Student: The target is VanR-F_1_AF155139, from Enterobacteriaceae, possibly just one domain of it: MKPTSVIIMDTHPIIRMSIEVLLQKNSELQIVLKTDDYRITIDYLRTRPVDFIIMDIDLPGTDGFTFLKRIKQIQSTVKVLFLSSKSG

The starting design is a 91-residue minibinder: MSPDAEITIRKEKSEDGDIEIHIKVGDLYFKIIIEADPGFPKPKFSAETLLEILKEAKKEVPKGSSPEEIMAVIVAVVVEHALSGWFYEEN

The two are predicted to dock like this:
């Protein structure tokens, strides 16, 4: 029974803090990496399986769809949840 | 800006098949997009589940919280349900 592994890639401090607090209470989930640098995430994925990535859809420095495609090429089973504070 | 401010949570399906959870707290808006990934089960966000999320968020939110703090708790609860839902739907 291994915890579900989660990477958080988010620049919204109050949102990230609330997610961290809640997930830390759930022993079935484990935050294994927190970063806003997609290269650190890529390097992590090359050597360690990850179940979920939570990321801000507007993260600077990359197109979210290009990033999604790249991480799926490394680990096809990883799932992504996008966070957005913008209307529409 | 009271805890009784208008709070809405809605599920929609995007044009690409993603699940979108739309959250409004007073004038604040937030959206969570759950990737449509063929071959993988998706969490269910029935009306009953969304109501349970709101009840859970109300318990976690300290009295006197700002709309931003309320939003953050709701978002965190939605995220936890999404991550957990993929495991409860296995046989």
């Amino acid at each position: 029974m291994k915890p579900t592994s989660v990477i958080i890639m988010d620049t919204h401090p109050i949102i990230r803090m609330s997610i961290e607090v809640l997930l830390q209470k759930n022993s079935e989930l484990q935050i294994v990496l927190k970063t806003d640098d997609y290269r650190i995430t890529i390097d992590y994925l090359r050597t360690r399986p990850v179940d979920f990535i939570i990321m801000d859809i507007d993260l600077p420095g990359t197109d979210g769809f290009t990033f999604l495609k790249r991480i799926k090429q490394i680990q096809s089973t990883v799932k992504v949840l996008f966070l957005s504070s913008k209307s529409g | 800006m009271s805890p009784d401010a208008e709070i809405t949570i809605r599920k929609e399906k995007s044009e690409d098949g993603d699940i979108e959870i739309h959250i409004k707290v007073g004038d604040l808006y937030f959206k969570i997009i759950i990737e449509a990934d063929p071959g993988f089960p998706k969490p269910k966000f029935s009306a009953e589940t969304l109501l349970e999320i709101l009840k859970e968020a109300k318990k976690e939110v300290p009295k006197g919280s700002s709309p931003e703090e309320i939003m953050a708790v709701i978002v965190a609860v939605v995220v936890e349900h999404a991550l957990s839902g993929w495991f409860y739907e296995e046989n």

How does it sit?

Tutor: The complexes are models, so every structure and outcome here is computed rather than measured. The binder's third strand pairs with the target strand carrying Phe82 and Ser84. Its second helix covers a hydrophobic surface that includes target Ile15, Ile19, Leu22 and Phe52, while binder Glu35 and Asp37 form salt bridges with target Lys72.

Student: What about A72T with V79M? Ala72 touches target Ile14 and Ile15, and Val79 touches Ile19 and Ile54.

Tutor: The pair is predicted to be tolerated, so the starting design stays. Thr72 moves to target Met17 and Ser18, and Met79 adds Ser18, Leu22 and Leu81. Neighbouring binder residues lose contacts, perhaps cancelling the gain.

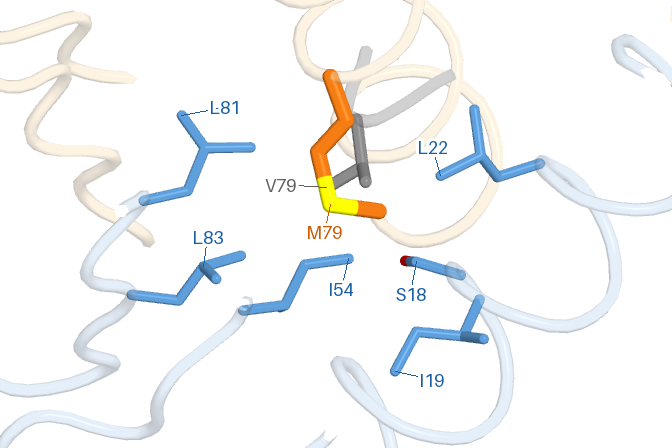
V79M near target Ile19, Leu22 and Ile54, with the old side chain gray, the new one orange and target residues blue. Throughout, dashed lines are the polar contacts of just the one model drawn; the text follows the consensus of the predictions, so the two can differ.

Student: And K31T with A82I? Lys31 pairs with target Ser84, and Ala82 grazes Leu81.

Tutor: Also predicted to be tolerated, and not kept. Ile82 rests against target Leu81. Thr31 retains the hydrogen bond to Ser84, which is made through the backbone and needs no lysine.

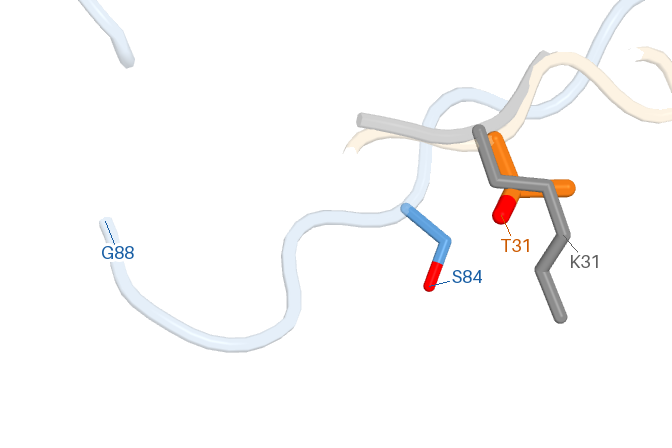
K31T beside target Ser84 and Gly88.

Student: D37E with A76V? Asp37 bridges to target Lys72, and Ala76 lies against Ser18, Ile19 and Leu22.

Tutor: This candidate is predicted to be damaging. Glu37 touches target Lys72 without the salt bridge, Val76 trades Ile19 for Val21 and Lys25, and the binder shifts. Valine may be too bulky between the helices.

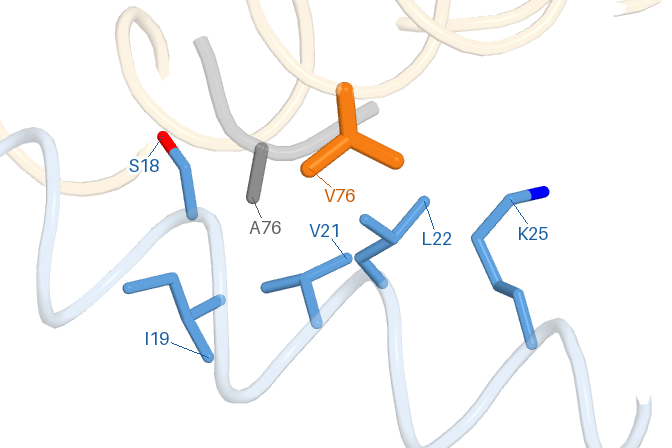
A76V among target Ser18, Ile19, Val21, Leu22 and Lys25.

Student: F40E with A72P? Phe40 touches target Thr77 and Lys79, and Ala72 touches Ile14 and Ile15.

Tutor: They are predicted to be tolerated, without displacing the starting design. Pro72 keeps both target isoleucines, and Glu40 forms a salt bridge with Lys79, plausibly replacing what the ring supplied.

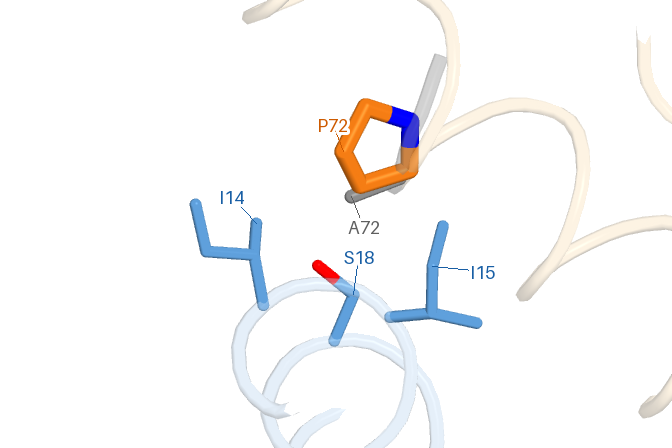
A72P near target Ile14, Ile15 and Ser18.

Student: A76V with L83W? Ala76 faces the target helix, and binder Leu83 nestles among target Val6, Leu23, Leu29, Phe52 and Leu81.

Tutor: The combination is predicted to be damaging. Trp83 reaches target Thr4 but loses Val6, Leu23 and Leu81. The binder shifts again, and Glu35 loses its backbone pairing. Either larger side chain could be prying the surfaces apart.

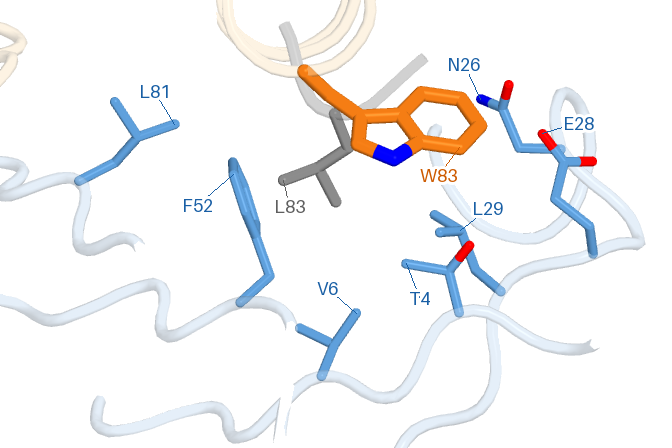
L83W among target Thr4, Val6, Leu29, Phe52 and Leu81.

Student: I32Y with L83M? Ile32 touches the target's own Leu83, and binder Leu83 occupies that hydrophobic pocket.

Tutor: This is predicted to be severely damaging. Tyr32 adds target Leu81, but Met83 retains only Leu29 and Phe52, and binder Ala72 and Val75 leave target Ile15. A poorly filled pocket or crowding by tyrosine could be responsible.

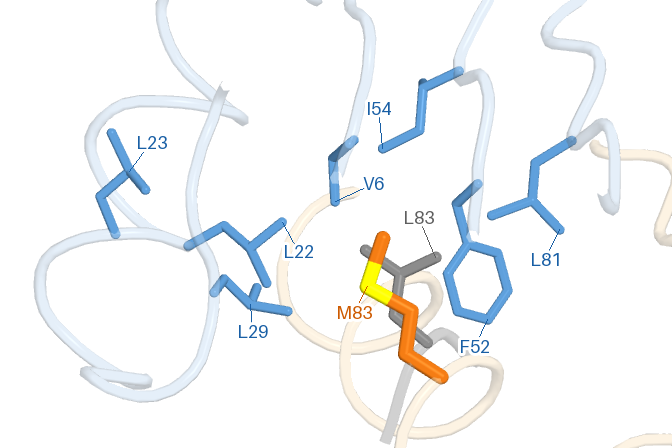
L83M among target Val6, Leu23, Leu29, Phe52 and Leu81.

Student: E35A with S84E? Glu35 bonds to target Lys72 and Val80, while binder Ser84 brushes target Asn26 and Leu29.

Tutor: The pair is predicted to be tolerated, and is not kept. Ala35 loses the salt bridge but preserves backbone pairing with target Val80. Glu84 hydrogen-bonds to Asn26, though repulsion from nearby target Glu28 may offset that.

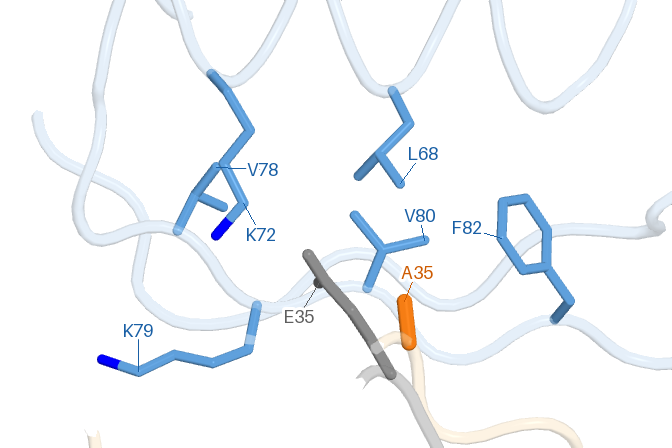
E35A near target Leu68, Lys72 and Val80.

Student: D37T with F87M? Asp37 has its salt bridge to target Lys72, and Phe87 makes no consistent contact.

Tutor: These are predicted to be advantageous, and become the best design so far. Thr37 hydrogen-bonds to target Lys72 and touches Lys79. Met87 reaches Thr4, Glu28, Leu29 and Phe52, perhaps because a flexible chain settles where a ring cannot. Either mutation could supply the gain.

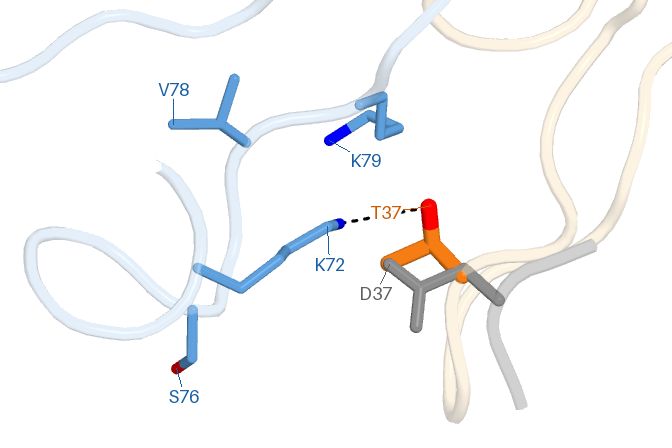
D37T near target Lys72, Ser76, Val78 and Lys79.

Student: On that design, V73I with L83I? Val73 grazes target Ser18, and binder Leu83 now touches Leu23 and Phe52.

Tutor: Again the candidate is predicted to be advantageous, making it the best design so far. Ile73 remains peripheral, while Ile83 adds target Leu29. Binder Phe40 also gains target Phe52, and Ala82 gains Leu81. Isoleucine's shape may suit the pocket, though neither mutation appears alone.

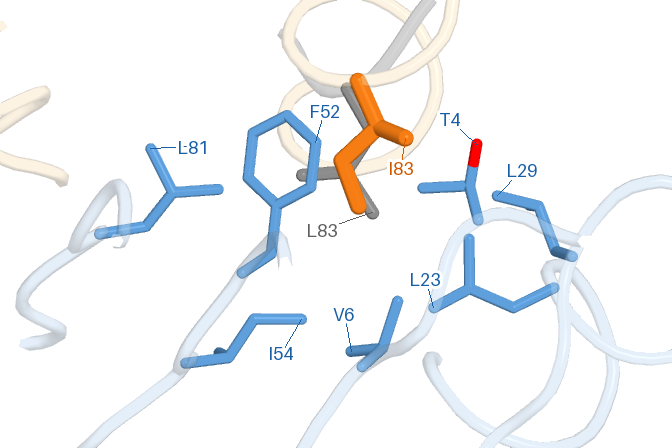
L83I among target Leu23, Leu29, Phe52 and Leu81.

Student: S2N with I34P? Ser2 has no lasting target contact, and Ile34 touches target Leu81.

Tutor: This one is predicted to be damaging. Asn2 stays clear and Pro34 still touches target Leu81, but binder Ile33 and Thr37 lose interactions with Phe82 and Lys72. Proline, rigid and lacking an amide hydrogen, probably distorts the strand.

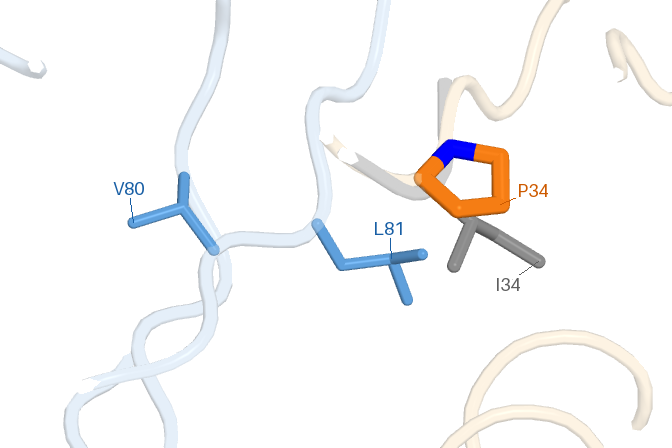
I34P beside target Val80 and Leu81.

Student: S46D with M87K? Ser46 does not engage the target, while Met87 touches target Thr4, Glu28 and Leu29.

Tutor: Together they are predicted to be damaging. Asp46 makes no contact. Lys87 forms a salt bridge with target Glu28 but gives up Thr4 and Leu29, suggesting that an exposed charge pair poorly replaces hydrophobic contact.

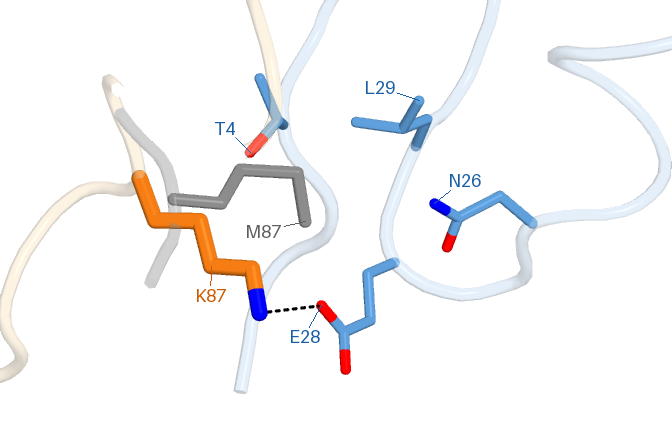
M87K near target Thr4, Glu28 and Leu29.

Student: S2N with S84L? Neither binder serine has a consistent target contact now.

Tutor: They are predicted to be tolerated, leaving the best design so far unchanged. Asn2 remains uninvolved, and Leu84 merely brushes target Asn26. That points to proline as the earlier problem.

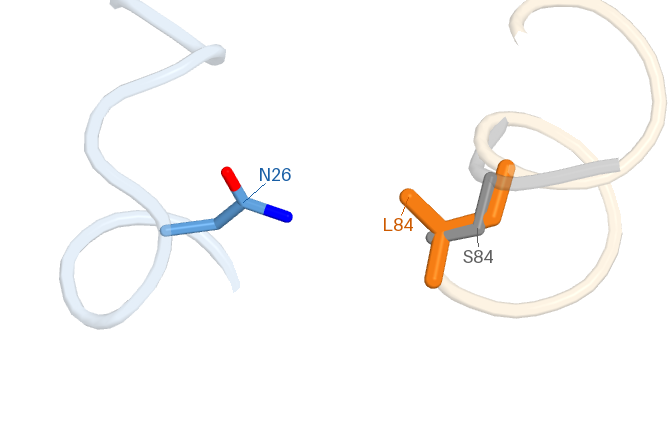
S84L beside target Asn26.

Student: E35A with M87K? Glu35 engages target Leu68, Lys72 and Val80, and Met87 touches Thr4, Glu28 and Leu29.

Tutor: The result is predicted to be damaging. Ala35 keeps its backbone pairing but loses target Leu68 and Lys72, while Lys87 only hydrogen-bonds to Thr4. E35A appeared in a tolerated candidate on the starting design, so losing methionine is the likelier cause.

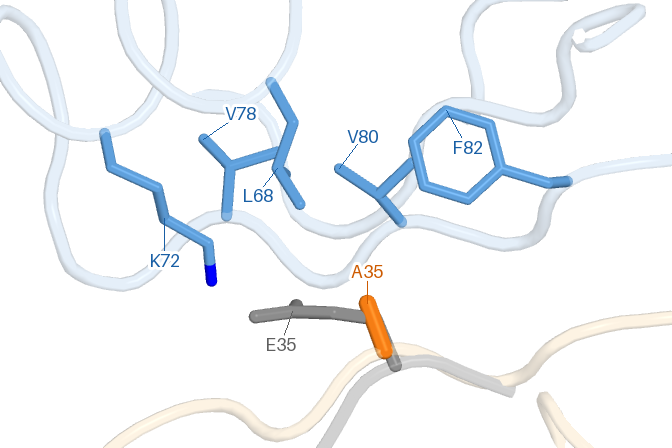
E35A near target Leu68, Lys72, Val80 and Phe82.

Student: Y29T with A72V? Tyr29 lies against target Lys86 and Ser87, and Ala72 against Ile14 and Ile15.

Tutor: This pairing is predicted to be damaging. Val72 keeps both target isoleucines, but Thr29 only skims Ser85 and Lys86. The ring's broad surface may be missed, although binder Glu60 also loses its salt bridge to target Lys25.

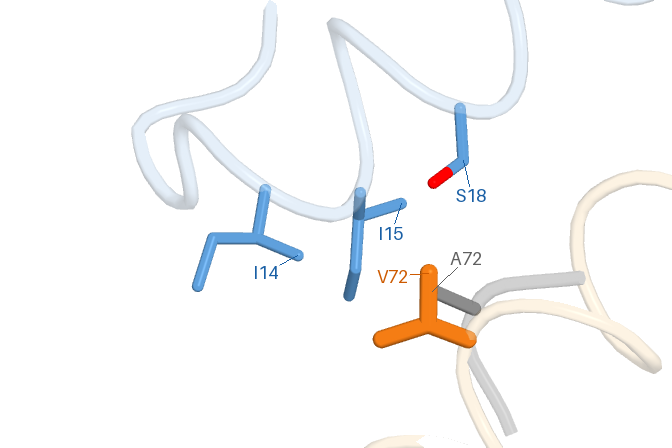
A72V near target Ile14, Ile15 and Ser18.

Student: F40D with E69F? Phe40 touches target Phe52 and Lys79, and Glu69 touches Ile14.

Tutor: These are predicted to be damaging. Phe69 still touches target Ile14, and Asp40 bridges to Lys79 but loses Phe52. Glutamate at 40 was tolerated before the ring reached Phe52, so that contact may now matter, though E69F could contribute.

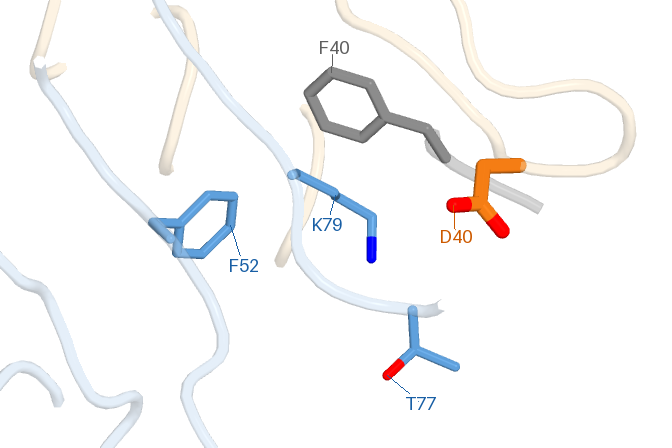
F40D near target Phe52, Thr77 and Lys79.

Student: I32L with A72Y? Ile32 touches target Leu83, and Ala72 touches Ile14 and Ile15.

Tutor: The candidate is predicted to be damaging. Leu32 keeps its contact, and Tyr72 adds a hydrogen bond to target His12. However, binder Glu69 and Val75 lose target Ile14 and Ile15, so the ring may wedge the helices apart.

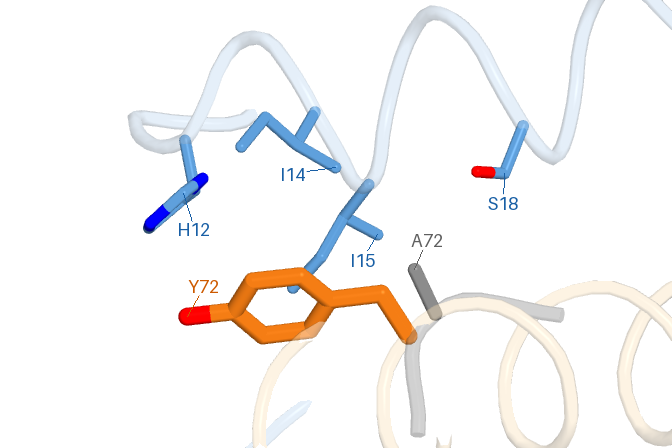
A72Y among target His12, Ile14, Ile15 and Ser18.

Student: Y29L with F30V? Tyr29 touches target Lys86 and Ser87, and Phe30 spans Ile15, Leu83, Ser84 and Ser85.

Tutor: Replacing both rings is predicted to be damaging. Leu29 makes just a backbone hydrogen bond with target Lys86, and Val30 retains only Ser85. The smaller side chains probably leave hydrophobic surface uncovered.

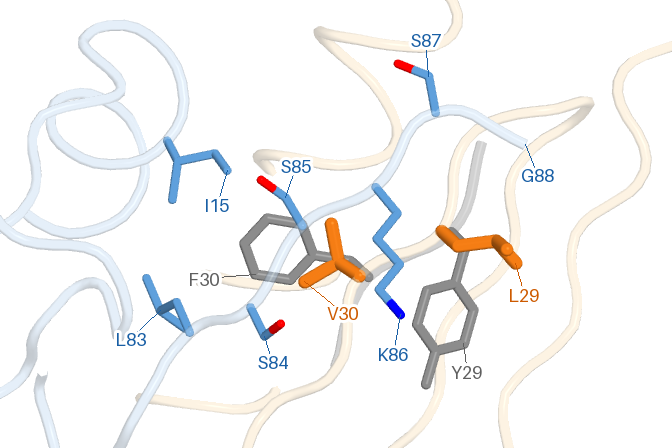
F30V and Y29L near target Ile15, Leu83, Ser85, Lys86 and Ser87.

Student: Which design is best overall?

Tutor: The one carrying D37T, V73I, L83I and F87M, predicted to be far better than the start, with a confidently modelled interface: MSPDAEITIRKEKSEDGDIEIHIKVGDLYFKIIIEATPGFPKPKFSAETLLEILKEAKKEVPKGSSPEEIMAIIVAVVVEHAISGWMYEEN

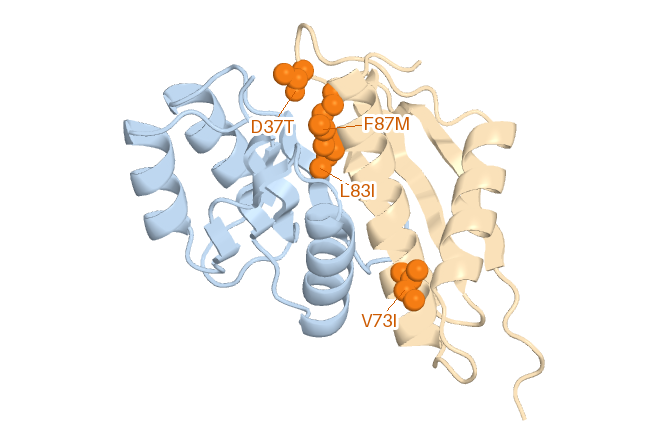
The whole final complex, with the target pale blue, the binder pale orange and side chains that differ from the start as orange spheres.

Student: So what does this target want from a binder?

Tutor: With the caution that every mutation came paired, the predictions favor intact backbone pairing through binder positions 31, 33 and 35, with aromatics at 29 and 30 and isoleucines at 32 and 34. In the adjoining loop, they favor threonine at 37 for target Lys72 and phenylalanine at 40 for target Phe52 and Lys79.

Along the binder helix, they favor compact residues at 72 and 76, a hydrophobic one at 79, isoleucine at 83 and methionine at 87, covering the target from Ile14 to Leu29 and Phe52. They disfavor proline at 34, valine at 76, tyrosine at 32 or 72, tryptophan or methionine at 83, and trading the hydrophobic contact at 87 for a charge.